The target is a DUF3617 family protein from Pseudomonadota.

Target sequence: MLVLLSGGGSEAAGQPSAGAAPDAIQPGRWKVESTLEDGQRQTAYMCVLPEQAASGSFLRGEIAEGCTIERDEVAGGRIDLALRCASEGGGAMTSRMTGSYTATSYRTENAVDLGAGAPMKANVAGTYASATCQDDDFRLTAD

Starting nanobody binder, numbered sequentially along its chain: EVQLVESGGGLVQAGGSLRLSCVASGIPIGFDIAAWYRQPPGNERDWVATIIFVATFYADSVKGRFTVSRDNAKNTLYLQMNSLEPEDTATYYCWDVGRNIWGQGTLVTVSS

In silico complex, binder last:
């Protein structure tokens, strides 16, 4: 009979750290603060569903036929996402998001290139606010 | 199948305001990553504004005058345009980047 308790009784490990199992953020209401290159600050609230937290999709959104995912690493407290989107209608976007997360916080550096001029940059900080979302919180498309 | 329909364009005097709407039909979409572009007469489409989740970005020529927003419950993307100038005259298009869907456009004419 194999049990997962074999190491638990003999270890003198210190208390778990904030990063001890950072594979998922806590679902619920999150405060998201963005700081743009020009110093403009934007604050919004986002609702993260349990499945979005578990899969890491709270950072990806719905990506379909116009986009290619070039990097997709959201695990182990690490964020490295890159995508490229192009349209025959003249729209173009590339984005890169790098950073880290814990169960109750995340920070990312973001660069977005819309095909004209220098990439736009923003630093984003997310912090867990509560277990209950509000009706007007931003919600990612479910699918 | 999802279609995007822009509305709210028209003729307006310089200094005026208009609010454009982009409504998605069919499957509800949240406009997770979406943009407004415009095409002035005889020119290529130019980027105007982008909303990525909760962050917004604007072309220098419209910053401070235009605001992009969304209403998830109404399946609608908005562009509020204030202090309009004749150079803002164009056909305005919404683009849902994630689904790669464009609307058909709504014409804005700003008279001097």
């Amino acid at each position: 009979m194999l049990v997962l308790l074999s190491g638990g009784g003999s270890e003198a490990a210190g208390q778990p750290s904030a990063g001890a199992a950072p594979d998922a953020i806590q679902p619920g209401r999150w405060k998201v603060e963005s700081t743009l290159e020009d110093g403009q600050r934007q604050t919004a609230y986002m609702c993260v569903l349990p499945e979005q937290a578990a899969s890491g999709s709270f950072l990806r959104g719905e990506i379909a036929e116009g986009c290619t995912i070039e990097r997709d690493e959201v695990a182990g407290g690490r964020i490295d996402l890159a995508l490229r989107c192009a349209s025959e209608g003249g729209g173009a976007m590339t984005s890169r998001m790098t950073g880290s997360y814990t169960a109750t916080s995340y920070r990312t550096e973001n660069a977005v290139d819309l095909g004209a001029g220098a990439p736009m940059k923003a630093n984003v900080a997310g912090t867990y606010a509560s277990a209950t979302c509000q009706d007007d919180d931003f919600r990612l498309t479910a699918d | 199948e999802v279609q995007l329909v822009e509305s709210g364009g028209g003729l307006v005097q310089a200094g005026g305001s208009l609010r454009l709407s982009c409504v998605a039909s069919g499957i509800p979409i949240g406009f997770d990553i979406a943009a407004w572009y415009r095409q002035p007469p005889g020119n290529e489409r130019d980027w105007v504004a982008t909303i990525i989740f909760v962050a917004t970005f604007y072309a220098d020529s419209v910053k401070g005058r235009f605001t992009v927003s969304r209403d998830n419950a109404k399946n609608t993307l908005y562009l509020q345009m204030n202090s309009l100038e004749p150079e803002d005259t164009a056909t305005y298009y919404c683009w849902d980047v994630g689904r790669n869907i464009w609307g058909q456009g709504t014409l804005v004419t700003v008279s001097s």

All structures and binding effects here come from computation, not measurement.

Does a candidate with the binder swaps I52M and V97M gain or lose affinity compared with the reference, the best design so far?

Result: It is predicted to lose a great deal of affinity. In the starting design, I52 in CDR2 rests against target M93 and V112, and V97 in CDR3 against target C85. The candidate cannot be placed reliably on the target, so contacts offer no explanation and neither swap can be singled out. The starting design remains the reference.

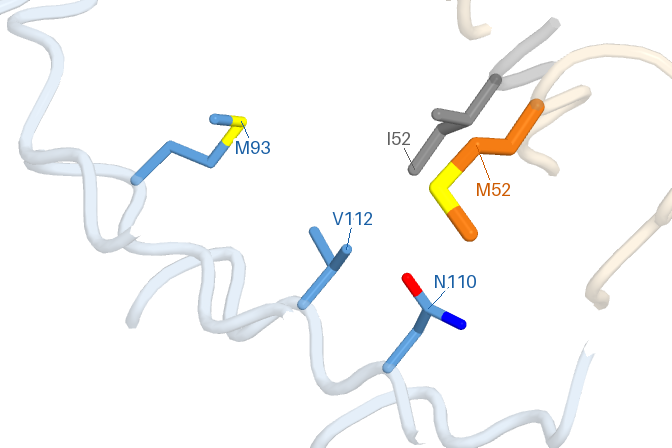
Binder swap I52M, with the old side chain in gray, the new one in orange, and target M93, N110 and V112 in blue. Throughout, dashed lines are the polar contacts of just the one model drawn; the text follows the consensus of the predictions, so the two can differ.

How does D32S alter the interaction between binder and target?

Result: The predicted interaction is diminished, and the swap is dropped. D32 in CDR1 hydrogen-bonds to target T141 and the backbone of E62, and lies against L140. Serine only grazes target E62, and the binder shifts position. The longer carboxylate side chain probably anchors CDR1 by spanning two target loops.

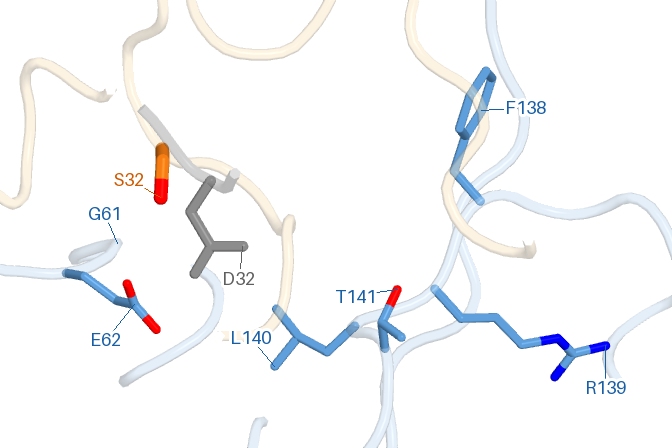
Binder swap D32S, with target E62, L140 and T141.

True or false: A55T makes the nanobody a weaker binder.

Result: False, it is predicted to become stronger. A55 in CDR2 only brushes target S34 and Q42, whereas threonine sits against S34 and hydrogen-bonds to it. The added hydroxyl seems to give this polar strand residue a partner. A55T joins the reference.

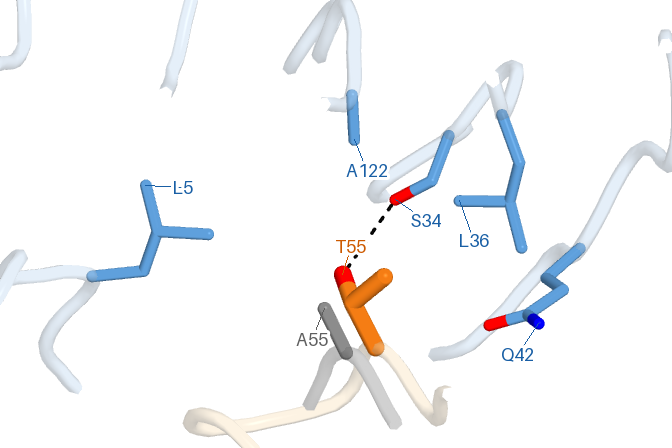
Binder swap A55T, with target S34, L36 and Q42.

If we introduce G30N and N100D, should we expect the binder to improve?

Result: Yes, improvement is expected. G30 in CDR1 hardly reaches target T141, while asparagine lies against it, makes a backbone hydrogen bond to it, and bonds to the backbones of target R139 and L140. In CDR3, N100 merely skims target A86, while aspartate contacts and hydrogen-bonds to target S87. Either set of polar contacts could explain the gain, and both swaps are carried forward.

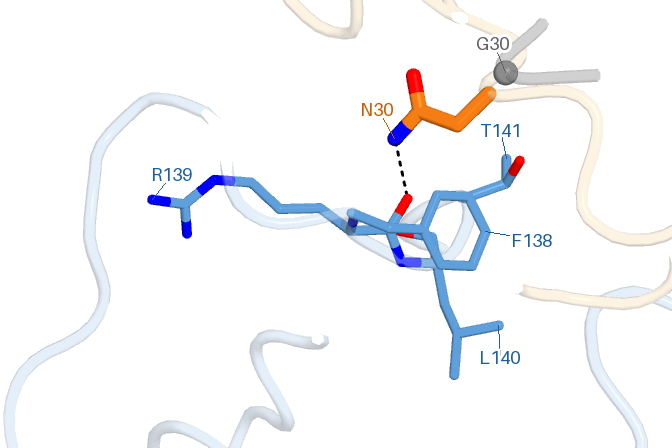
Binder swap G30N, with target R139, L140 and T141.

Is V97I bad news for binding?

Result: No, the prediction is neither good nor bad. Isoleucine keeps valine's contact with target C85, and its extra carbon brings target M93 within reach. Elsewhere, binder R99 gains a contact with target E62, but binder T56 loses a hydrogen bond to target Q42. These changes may offset one another, and V97 stays.

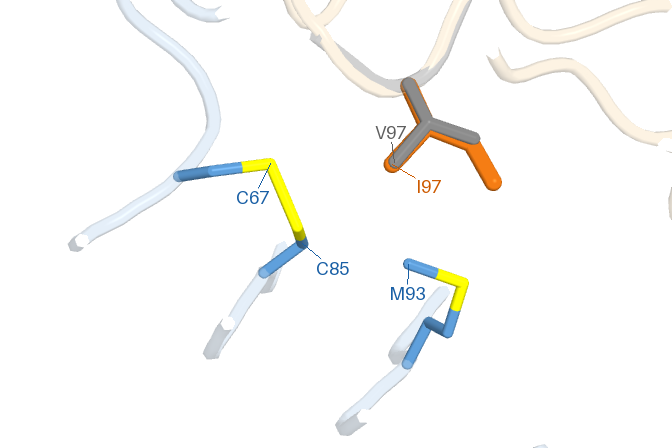
Binder swap V97I, with target C67, C85 and M93.

Is it correct to say that the F53V candidate outperforms the reference?

Result: Correct; it comes out ahead in modelled binding. F53 in CDR2 touches target L59, R60, G61, F138 and L140. Valine gives up L59 and G61, keeps the others and adds target M46. A compact hydrophobic side chain may fit this largely nonpolar patch more comfortably than an aromatic ring. The reference now carries G30N, F53V, A55T and N100D.

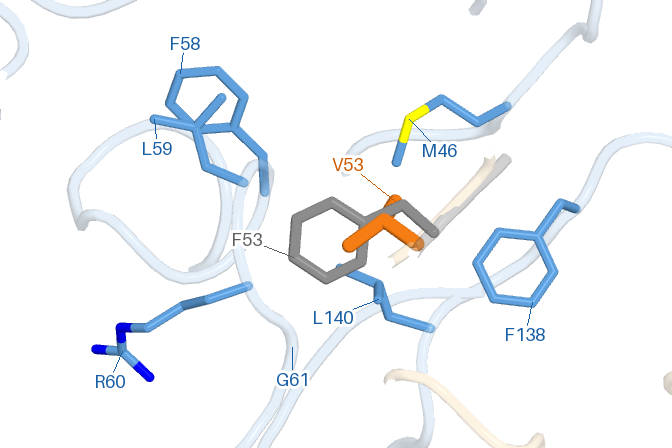
Binder swap F53V, with target M46, R60, F138 and L140.

Does the F57R candidate gain or lose affinity compared with the reference?

Result: Its computed affinity falls sharply. F57 in CDR2 lies on a hydrophobic surface formed by target V112, M120 and A122. With arginine, no dependable bound arrangement emerges, so its contacts are unknown. A plausible cause is the cost of placing a charge against nonpolar side chains. F57 is retained.

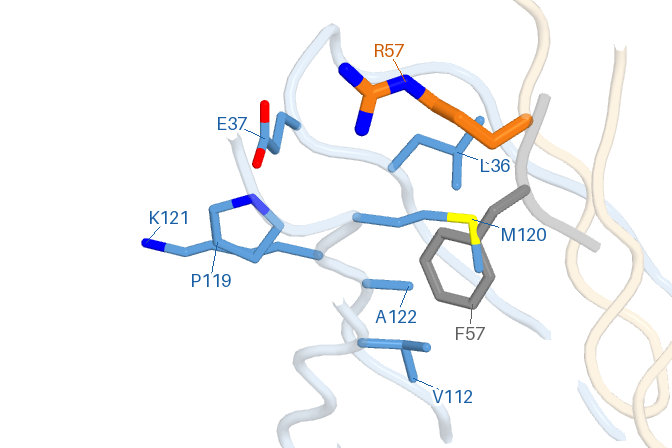
Binder swap F57R, with target V112, M120 and A122.

How do V97I and G98S together alter the interaction with the target?

Result: They leave the predicted interaction essentially unaltered. Isoleucine meets target C85 as valine does, and serine preserves glycine's backbone hydrogen bonds with target A64 and G66. Main-chain pairing needs no particular side chain, which may explain the tolerance. Binder Y37 loses its bond to the backbone of target A92 with no evident net cost. Neither swap is kept.

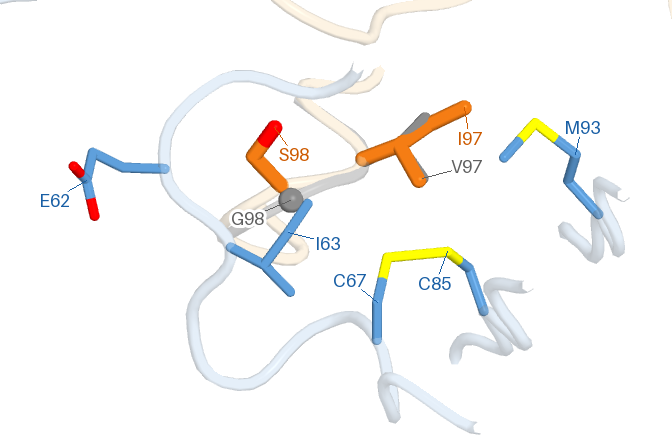
Binder swaps G98S and V97I, with target C67, C85 and M93.

True or false: I52M on its own makes the nanobody a weaker binder.

Result: False; its predicted binding barely shifts, and I52 stays. Methionine still touches target M93 and trades V112 for S95 and M97. Binder N30 loses its backbone bond to target T141, and binder V53 its contact with target F138. This tolerance suggests that the earlier double swap suffers from V97M or from the pairing, although the reference has since changed.

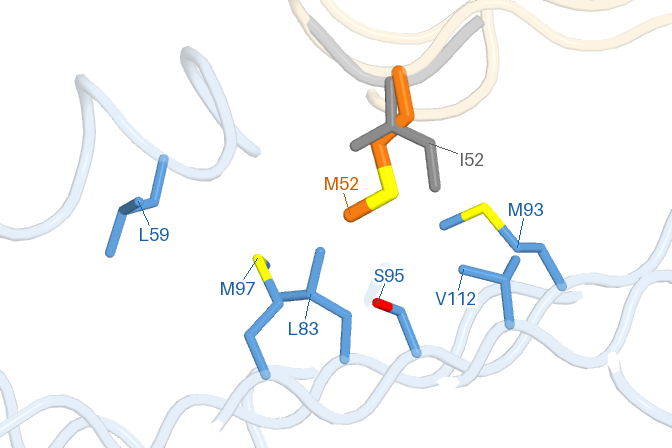
Binder swap I52M, with target M93, S95, M97 and V112.

If we introduce I33W, should we expect the binder to improve?

Result: No, expect a decline. Like I33 in CDR1, tryptophan contacts target M93, and it adds target S95 and a hydrogen bond to the backbone of R60. However, binder framework residues Y37 and R45 lose their hold on target G89, G91 and A92. The bulky ring may win local contacts at the expense of the framework's fit. The reference keeps I33.

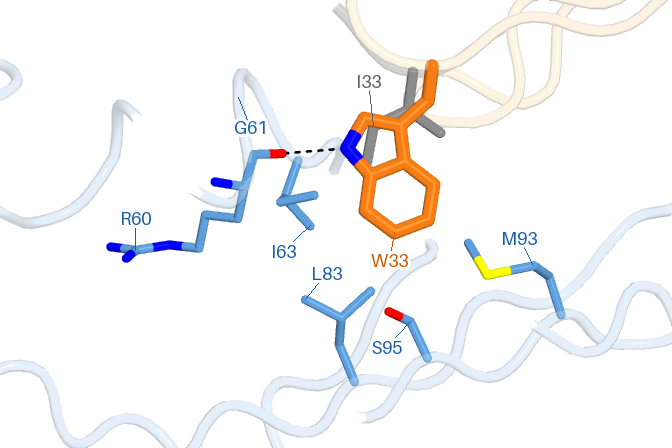
Binder swap I33W, with target R60, M93 and S95.

Would V53S be bad news for binding?

Result: Yes, it is predicted to be bad news. Binder V53 nestles among target M46, R60, F138 and L140, while serine scarcely reaches M46 and F138. The binder shifts, and its N30 and D32 lose hydrogen bonds to target T141. Taken with F53V, this suggests that the site suits a side chain that is compact but still hydrophobic. V53 stays.

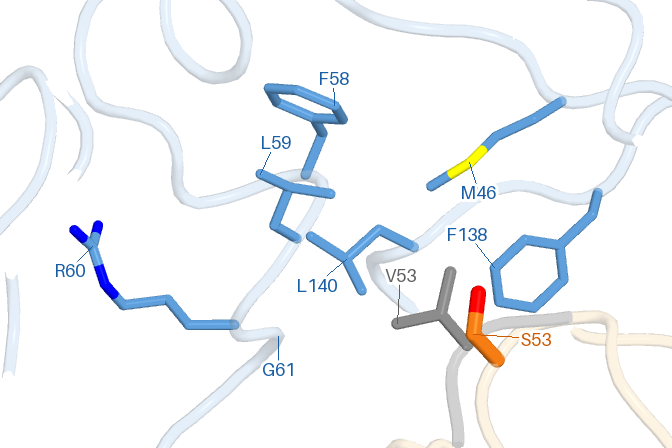
Binder swap V53S, with target M46, R60, F138 and L140.

Is it correct to say that the candidate with N30Q and R99G outperforms the reference?

Result: Incorrect; it is expected to underperform. Glutamine still rests on target T141 but lacks asparagine's hydrogen bonds to target R139, L140 and T141, perhaps because it is too long. Binder position 99 in CDR3 makes only glancing contact as either arginine or glycine. The contacts point toward N30Q, but glycine could also loosen CDR3, and neither swap is tested alone. Both are dropped.

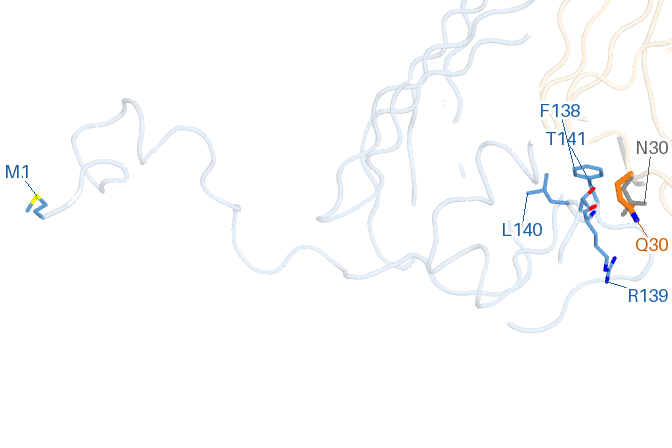
Binder swap N30Q, with target R139, L140 and T141.

Does the candidate with D32Y and T56L gain or lose affinity compared with the reference?

Result: It loses predicted affinity. Tyrosine leans on target F138 and L140 but forfeits aspartate's hydrogen bonds to target E62 and T141, and the binder moves. In CDR2, leucine retains threonine's backbone bond to target Q42. The loss is consistent with D32S, though T56L may contribute. The reference is unchanged.

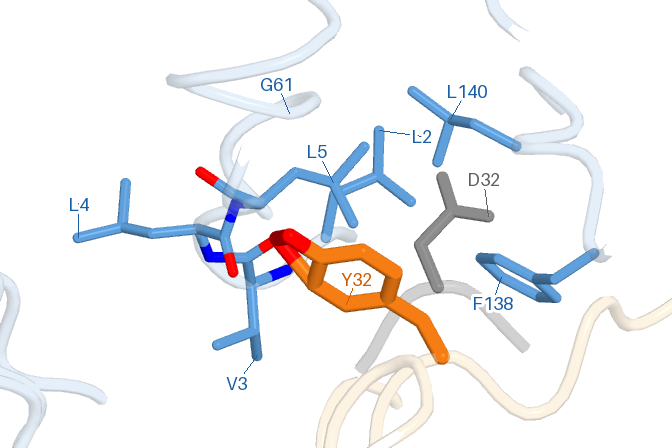
Binder swap D32Y, with target G61, F138 and L140.

How do T55L and D100T alter the interaction between binder and target?

Result: The modelled interaction is greatly diminished. Leucine has no hydroxyl to offer target S34 and instead contacts target N110, A122 and V124. Binder T100 gives up aspartate's bond to target S87 and finds no steady partner. The binder also settles differently, with its D32 losing the bond to target E62. Removing both polar links probably matters, but their shares cannot be separated. Neither swap is adopted.

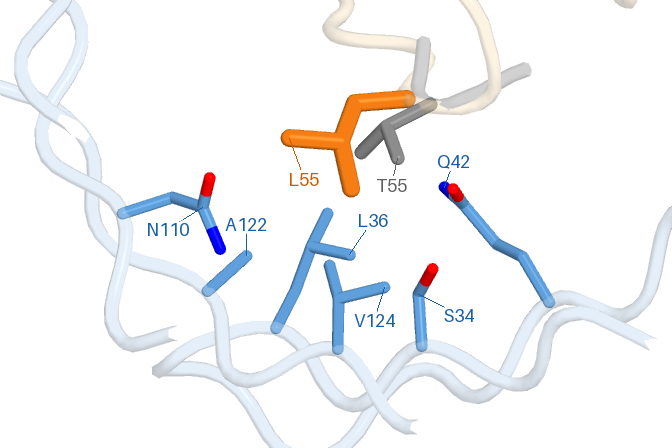
Binder swap T55L, with target S34, N110, A122 and V124.

True or false: I33Y makes the nanobody a weaker binder.

Result: True, it is computed to become weaker. Tyrosine exchanges isoleucine's contact with target M93 for R60, I63 and L83, and hydrogen-bonds to the R60 backbone. As with tryptophan, binder Y37 lets go of target G91 and A92, and here binder N30 also loses its backbone bond to target T141. A large aromatic ring again appears to disturb the wider fit, so I33 stays.

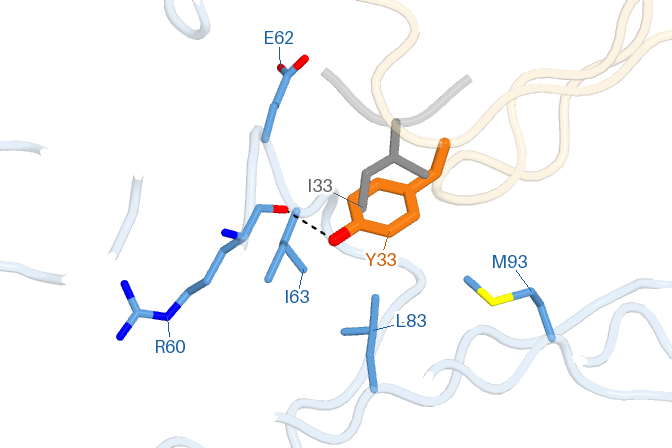
Binder swap I33Y, with target R60, I63, L83 and M93.

The best design overall carries G30N, F53V, A55T and N100D, and is predicted to bind far better than the starting nanobody: EVQLVESGGGLVQAGGSLRLSCVASGIPINFDIAAWYRQPPGNERDWVATIIVVTTFYADSVKGRFTVSRDNAKNTLYLQMNSLEPEDTATYYCWDVGRDIWGQGTLVTVSS

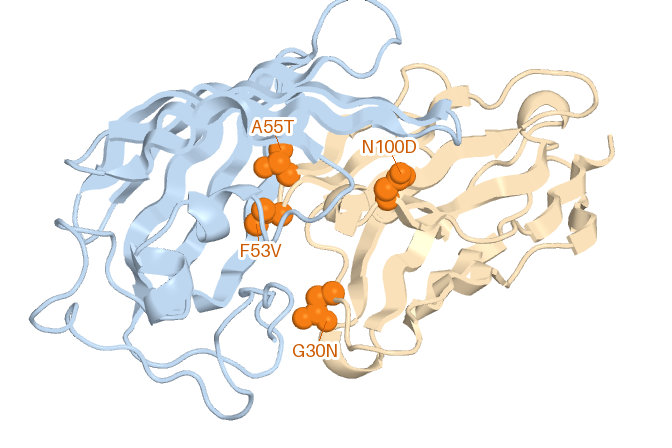
The whole final complex, with the target in pale blue, the binder in pale orange and the side chains that differ from the start as orange spheres.

Against this target, the predictions favor short polar side chains where hydrogen-bond partners lie close. Binder D32 bridges target E62 and T141, and binder T55 pairs with target S34. Binder N30 and D100, supported only as a pair, engage the target's R139 to T141 loop and S87, respectively.

On the nonpolar patches, the predictions favor hydrophobic side chains of matching size: a compact valine at binder position 53 against target M46, F138 and L140, isoleucine at 33 against target M93, and phenylalanine at 57 over target V112, M120 and A122. The binder tolerates I52M, and V97I with or without G98S, with no predicted gain.

The binder changes to avoid are large aromatics at 33, serine at 32 or 53, and arginine at 57, along with the pairs I52M with V97M, N30Q with R99G, D32Y with T56L, and T55L with D100T. Extra contacts at one position are a poor guide when they cost the binder its hold elsewhere.